# Reading an antibody interface on a bacterial dehydratase

The surface this antibody covers is a patch of helices and neighbouring loops, together with the target's N-terminal stretch. The target is 4a-hydroxytetrahydrobiopterin dehydratase from Polynucleobacter, and the binder is an Fv with heavy (HC) and light (LC) variable domains. Every structure here is predicted, and every binding outcome is computed from those structures rather than measured.

Target sequence: MRPLSKSNPPNSLNDFIADLPDWQVSADSKVLSREFIFPDFKSAFQFMSLCANLAEELNHHPDWSNSWNRVAVSLTTHSANALTQLDLTMAKTMDQFSKDVLAG

Starting binder: VH: QVQLQQSGAELMKPGASVKISCKATGYGKYGHISEWVKQRPGHGLEWIGEINPVIGGINYNEKFKGKATFTADTSSNTAYMQLSSLTSEDSAVYYCARFFLTEDKAVFYWGQGTSVTVSS VL: DIKMTQSPSSMYASLGERVTITCKASQDVDDEVSWFQQKPGKSPKTLIYRASNLDDGVPSRFSGSGSGQDYSLTISSLEYEDMGIYYCLQYDDTPYTFGSGTKLEIK

In silico complex, binder last:
Amino acid sequence: MRPLSKSNPPNSLNDFIADLPDWQVSADSKVLSREFIFPDFKSAFQFMSLCANLAEELNHHPDWSNSWNRVAVSLTTHSANALTQLDLTMAKTMDQFSKDVLAG
Amino acid sequence: QVQLQQSGAELMKPGASVKISCKATGYGKYGHISEWVKQRPGHGLEWIGEINPVIGGINYNEKFKGKATFTADTSSNTAYMQLSSLTSEDSAVYYCARFFLTEDKAVFYWGQGTSVTVSS
Amino acid sequence: DIKMTQSPSSMYASLGERVTITCKASQDVDDEVSWFQQKPGKSPKTLIYRASNLDDGVPSRFSGSGSGQDYSLTISSLEYEDMGIYYCLQYDDTPYTFGSGTKLEIK
Repeated sequence: MRPLSKSNPPNSLNDFIADLPDWQVSADSKVLSREFIFPDFKSAFQFMSLCANLAEELNHHPDWSNSWNRVAVSLTTHSANALTQLDLTMAKTMDQFSKDVLAG
Repeated sequence: QVQLQQSGAELMKPGASVKISCKATGYGKYGHISEWVKQRPGHGLEWIGEINPVIGGINYNEKFKGKATFTADTSSNTAYMQLSSLTSEDSAVYYCARFFLTEDKAVFYWGQGTSVTVSS
Repeated sequence: DIKMTQSPSSMYASLGERVTITCKASQDVDDEVSWFQQKPGKSPKTLIYRASNLDDGVPSRFSGSGSGQDYSLTISSLEYEDMGIYYCLQYDDTPYTFGSGTKLEIK
């Protein structure tokens, strides 16, 4: 799977980052990271459970940790040593899952 | 199992526009890229382009820029392709496909095809 | 654009025969190659993805091989149901491009 290009169309990293304002991109452009904060542990675990189904479907798994109501997530494609559209798909879908959990 | 259903055959006049729909049902909620392919009778397959509604990416084959326009409705899991300014060269079977791209797989699930006939 | 040169364009083969179809890419496509089968009146069906991986439910007599620019699809022992047209596709770089197809007929 090809790495995302920082500046070359189509599907440049910069084009997609505009839609991921809560994610931080590492200095080398290889990692997306975000911390998700929930009202309680049950909500954080519900979010992680939704993300687990996503990770299994893509066969692509986050580097993440959970402490109480916080879930820290780092995304990269190790086999490409870069960000790929798998990482973007995961980030966008995790954002939606977070919204869904907080709304209900 | 993803199942794709395309809209029915179209008989069109030159200069008109047509919009083909492609609805997916079944398992496979994430990571789906909608692909569009042209096949003229007795000829090969030609990639028109793709839309990824999750990440917002659209790629057109340059040959089809200005001819094809992609949209998607995520709430109904339906992708659309509009063909404009139809000519006899646009007469073909058009396939949609869902490209299931994971770390270990790269599999197309194909629709049944939509025949478009442009008559003079 | 990456050209996929597929050969042969058509062939006859006998039941039980070993069949090989080839595609040559105009540049290295990093194993991002799929093989499809299209039976008469039907949609294409994926056989092989990423050059050598057999899709779920595809009979084990099908195999894919190759790297770089040179790829092949092999049917180890031809069966009647294998008649149809076979296509390669590269999806390494846009526009994605298909080979011209190989029509396989049984004598």

Numbering runs sequentially along each chain, not by an antibody scheme. At the start, HC Y30 lies against target L54, E57, T93 and F97, while HC I55 rests on target F16, L88 and T89. HC E103 hydrogen-bonds to target H60 and S79. Each round makes a substitution in the template, meaning the best design so far.

## Round 1: HC G31F

With HC G31F, the binder is predicted to grip the target better. The glycine, in CDR-H1, only grazes target L58 and T89. The phenylalanine finds no steady partner, and HC L101 loses its packing on target Q85, so the contacts do not explain the gain. Replacing a flexible glycine may steady the loop. This design becomes the template.

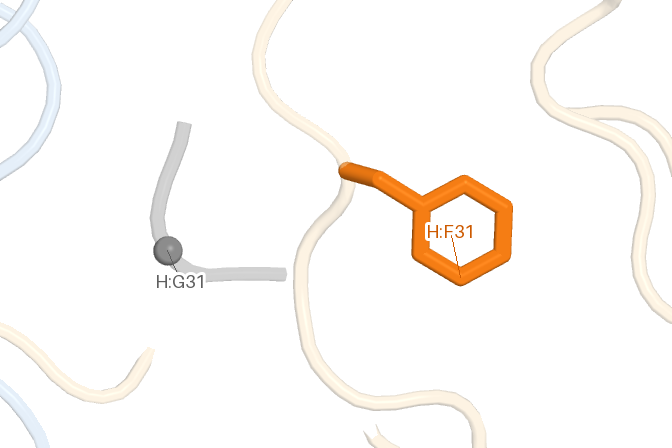
HC G31F with the old binder laid onto the new pose, the old residue gray and the new orange; target residues, blue in these close-ups, are too distant to be drawn here. In every panel, a dashed line is a polar contact in that particular model; only those that persist from model to model count as bonds in the text.

## Round 2: HC I33V

Carrying HC I33V, the binder forms a weaker predicted interaction than the template does. Both side chains merely brush target Q85, so the interface offers no clear cause. Isoleucine's extra carbon may help support CDR-H1, and it stays.

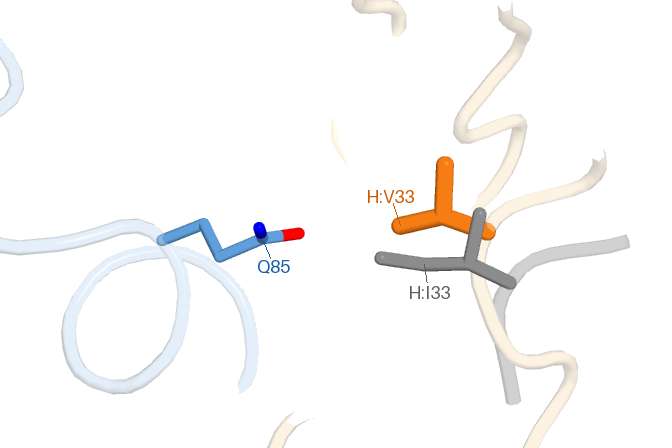
HC I33V beside target Q85.

## Round 3: HC L101V

HC L101V is predicted to reduce affinity. Leucine in CDR-H3 packs against target M1, whereas the shorter valine only skims target L58 and L86. Also lost are the hydrogen bond from HC N52 to target Q85, the packing of HC V54 on target T89, and the salt bridge from LC D92 to target R2. Valine probably lacks the reach needed here, and leucine is kept.

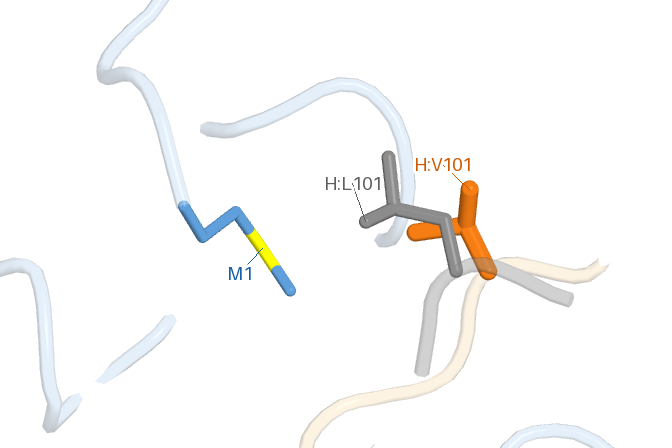
HC L101V with target M1.

## Round 4: HC N52D

The predicted binding outlook for HC N52D is negative. Asparagine and aspartate both hydrogen-bond to target Q85 from CDR-H2, so the contacts alone do not separate them. A charged group may cost more to pull out of water than a neutral amide. The template is unchanged.

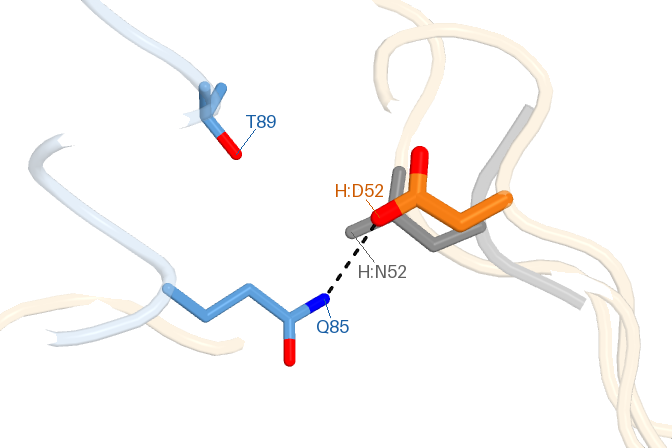
HC N52D with target Q85 and T89.

## Round 5: HC G57E

With HC G57E, the modelled grip is worse. The CDR-H2 glycine sits at the fringe of target N11 and F16, while the glutamate forms a salt bridge with target R2. That attractive pair may not repay the loss of glycine's backbone freedom. Glycine stays.

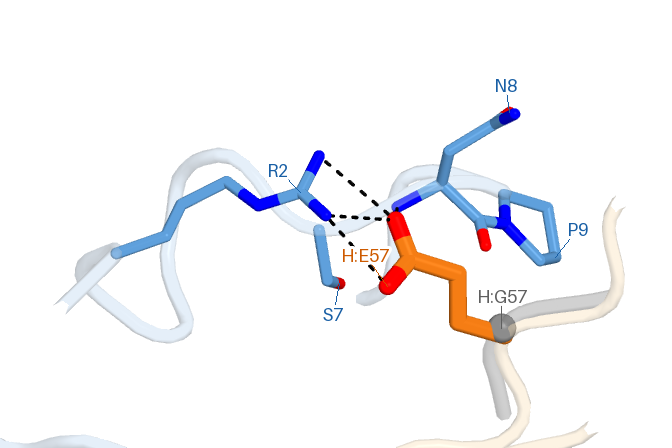
HC G57E with target R2, S7, N8 and P9, the old binder laid onto the new pose.

## Round 6: HC H32N

The design carrying HC H32N is expected to bind more weakly than the template. Histidine lightly touches target E57 and L58, but asparagine holds no steady contact. HC F31 gains packing on target L58, while the salt bridge from LC D92 to target R2 disappears. The histidine ring may help position CDR-H1, and it is retained.

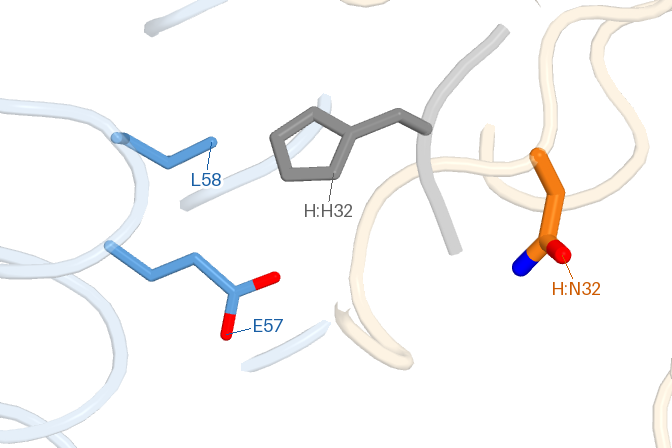
HC H32N near target E57 and L58.

## Round 7: HC I58D

HC I58D lowers the computed affinity. Isoleucine makes only glancing contact with target N11, and aspartate makes none that lasts. So small a contact change says little, although the new charge in CDR-H2 gains no target partner. The substitution is dropped.

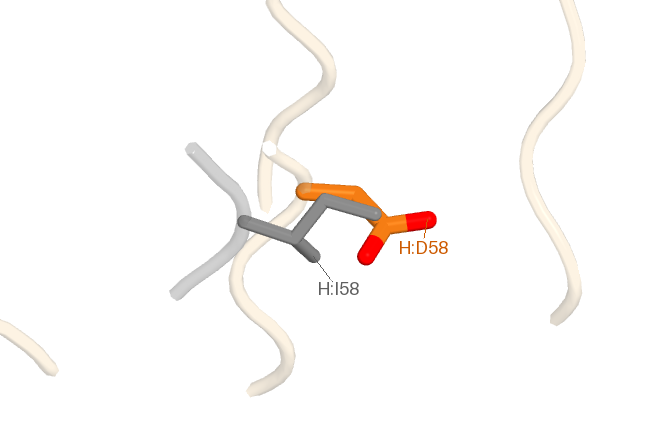
HC I58D, with no target residue near enough to draw.

## Round 8: HC N52H

For HC N52H, the binding prediction is unfavourable. Histidine trades asparagine's hydrogen bond to target Q85 for one to target T89. HC F31 now packs on target L54, L58 and T89, but HC Y30 leaves target L54 and LC D92 loses its salt bridge to target R2. Together with round 4, this suggests that a small, neutral amide fits best, so asparagine remains.

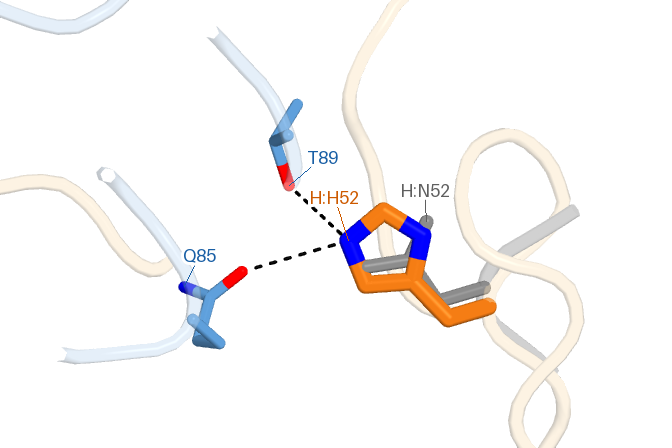
HC N52H with target Q85 and T89.

## Round 9: HC L101I

With HC L101I, the binder is predicted to hold the target less well. Leucine's packing on target M1 gives way to faint contact with target L58, Q85 and L86. HC N52 loses its hydrogen bond to target Q85, and LC D92 its backbone hydrogen bond to target R2. Isoleucine matches leucine in size but, like valine, branches next to the backbone, so shape probably matters. The template stands.

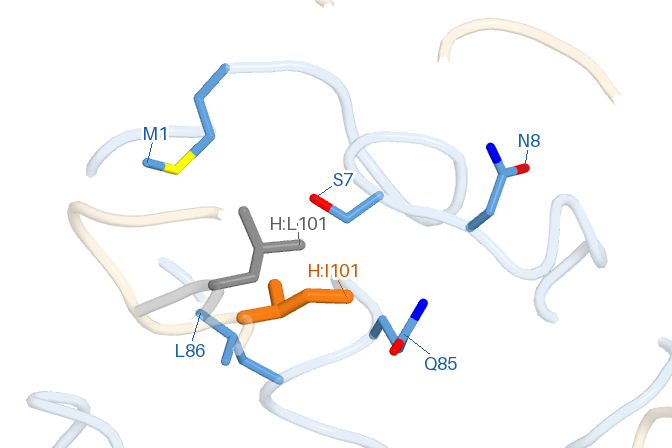
HC L101I with target M1, S7, N8, Q85 and L86.

## Round 10: HC T102S

Carrying HC T102S, the binder has a weaker modelled interaction than the template. Both residues pack on target L58, leaving no obvious cause in the contacts. Threonine's methyl group may fit this nonpolar neighbour more snugly, and threonine is kept.

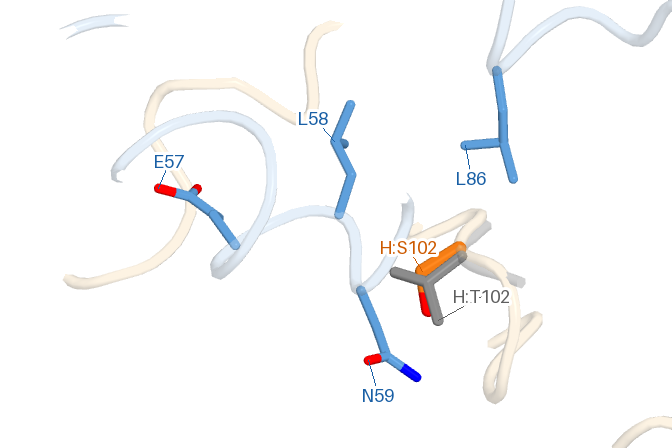
HC T102S with target E57, L58, N59 and L86.

## Round 11: HC L101Y

HC L101Y is predicted to enhance affinity. Tyrosine keeps leucine's packing on target M1, adds packing on target R2, and hydrogen-bonds to that arginine's backbone. A long ring with a polar tip plausibly reaches the target's N-terminus in a way valine and isoleucine cannot.

The surroundings adjust too. HC F31 settles on target L58, HC I58 gains a backbone hydrogen bond to target N11, and HC T102 shifts from target L58 to L86. HC N52 loses its hydrogen bond to target Q85, and HC E103 its backbone bond to target L58. The new template carries HC G31F and L101Y.

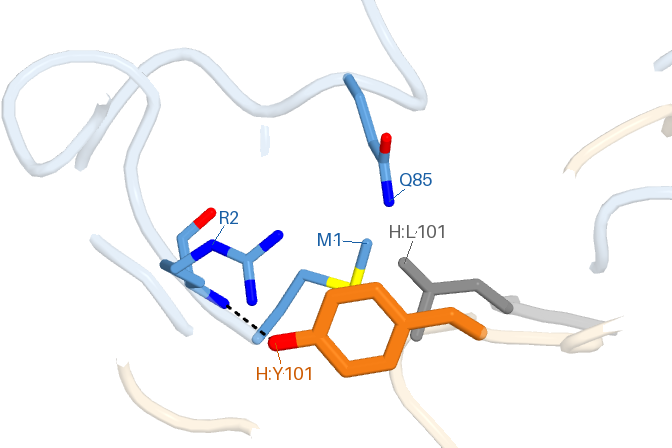
HC L101Y with target M1, R2 and Q85.

## Round 12: HC I33N

The computed binding outlook for HC I33N is negative. Asparagine turns isoleucine's faint contact with target Q85 into a hydrogen bond. However, HC Y30 loses its packing on target L54 and E57 and its backbone bond to the latter, while HC F31 moves onto both residues. As with valine, the inference is that isoleucine's nonpolar bulk supports the loop. It stays.

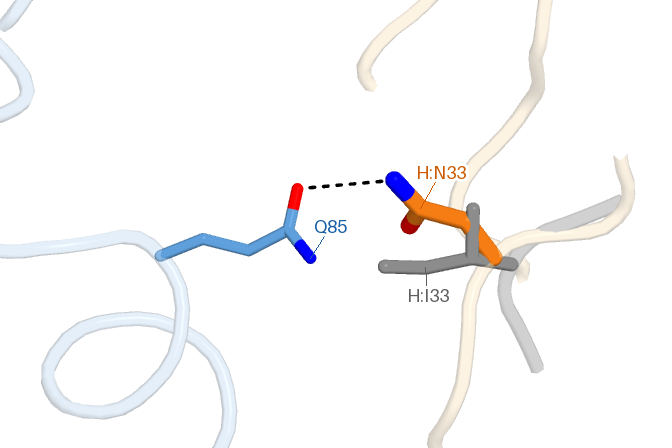
HC I33N beside target Q85.

## Round 13: LC E32D

With LC E32D, the predicted grip is far worse. Glutamate in CDR-L1 grazes target M1 and R2, but the shorter aspartate grazes only M1. HC T102 loses its packing on target L86, while HC Y27 gains packing on target E57. Holding a negative charge near the arginine may matter, though these modest changes do not explain so large a drop. Glutamate is retained.

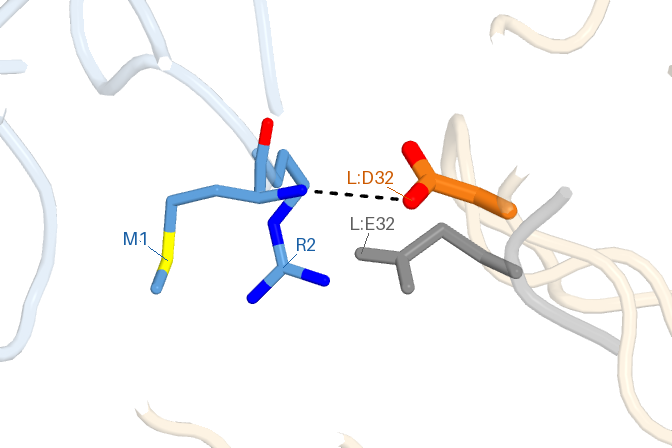
LC E32D with target M1 and R2.

## Round 14: HC G28K

Carrying HC G28K, the binder forms a stronger predicted interaction than the template. Glycine hardly touches target E57, whereas lysine packs against it, and HC N52 regains its hydrogen bond to target Q85. The opposite charges of lysine and glutamate may help, although no salt bridge appears. HC G28K joins the template.

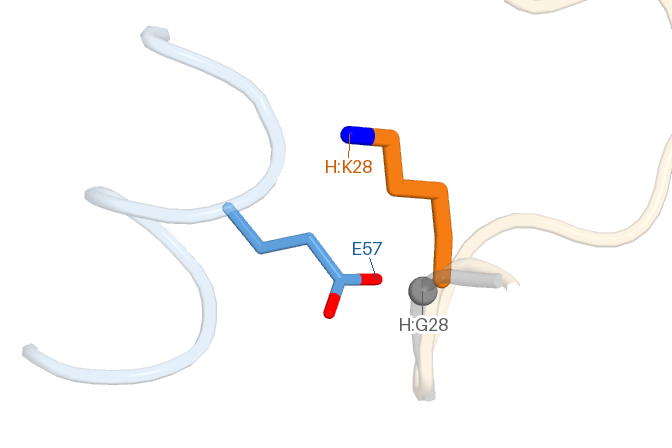
HC G28K beside target E57.

## Round 15: HC Y30D

HC Y30D is predicted to reduce affinity sharply. Tyrosine packs on target L54, E57 and F97 and makes a backbone hydrogen bond to E57. The aspartate variant has no reliable pose, so its contacts are unknown. Removing a ring from a largely nonpolar patch and placing an acid near target E57 could both hurt. Tyrosine stays.

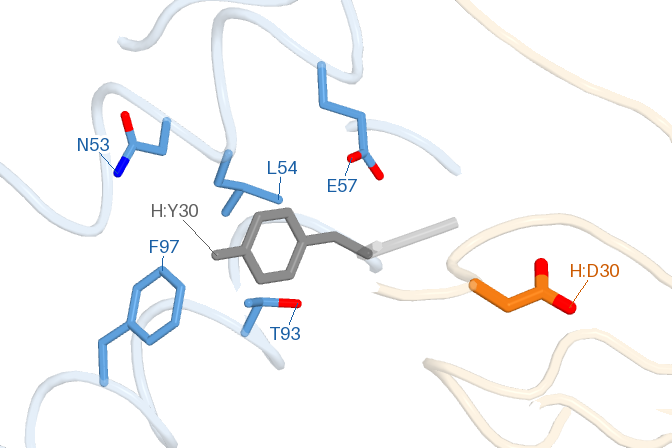
HC Y30D with target N53, L54, E57, T93 and F97, the variant laid onto the earlier design's pose.

## Round 16: LC T94L

The predicted binding outlook for LC T94L is about neutral. Threonine in CDR-L3 hydrogen-bonds to target N8, including through the backbone, while leucine only brushes target R2. Those bonds seem to add little, perhaps because water can replace them. The template keeps threonine.

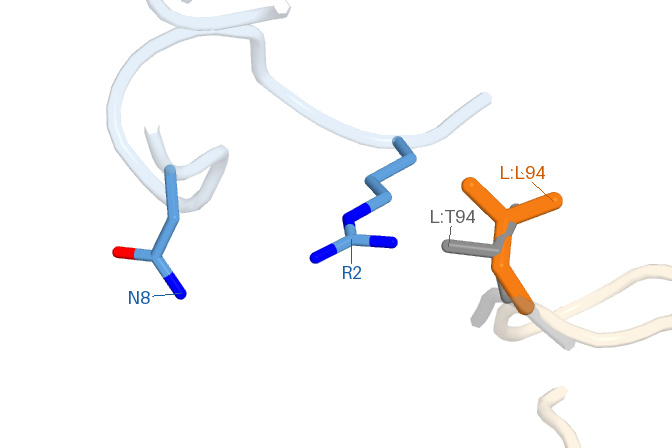
LC T94L with target R2 and N8.

## What this target wants from a binder

The best design is that of round 14, carrying HC G28K, G31F and L101Y. Its predicted binding is far better than the starting design's, and its interface is modelled with confidence.

Final binder: VH: QVQLQQSGAELMKPGASVKISCKATGYKKYFHISEWVKQRPGHGLEWIGEINPVIGGINYNEKFKGKATFTADTSSNTAYMQLSSLTSEDSAVYYCARFFYTEDKAVFYWGQGTSVTVSS VL: DIKMTQSPSSMYASLGERVTITCKASQDVDDEVSWFQQKPGKSPKTLIYRASNLDDGVPSRFSGSGSGQDYSLTISSLEYEDMGIYYCLQYDDTPYTFGSGTKLEIK

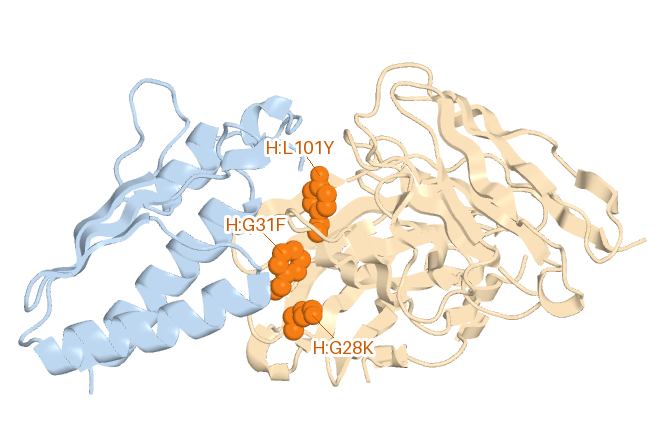
The whole final complex, with the target pale blue, the binder pale orange and the side chains that differ from the start as orange spheres.

On the helical face, the predictions favor aromatic rings at HC 30, against target L54 and F97, and at HC 31, against target L58, with lysine at HC 28 beside target E57. At the target's N-terminus, they favor tyrosine at HC 101 to engage M1 and R2, and the longer acid, glutamate, at LC 32. They also prefer a neutral amide at HC 52 facing target Q85, threonine at HC 102, and the original HC H32, I33, G57 and I58.

Other contacts are never tested by substitution. These include the nonpolar HC V54 and I55 around target T89, the polar bonds from HC E103 to target H60 and S79 and from HC D104 to target N59, and LC Y96 against target R2.

The predictions disfavor valine or isoleucine at HC 101, new acids at HC 30, 52, 57 or 58, and trimming HC 33, HC 102 or LC 32. A new hydrogen bond or salt bridge does not guarantee a predicted gain, so judge each one alongside what the rest of the interface gives up.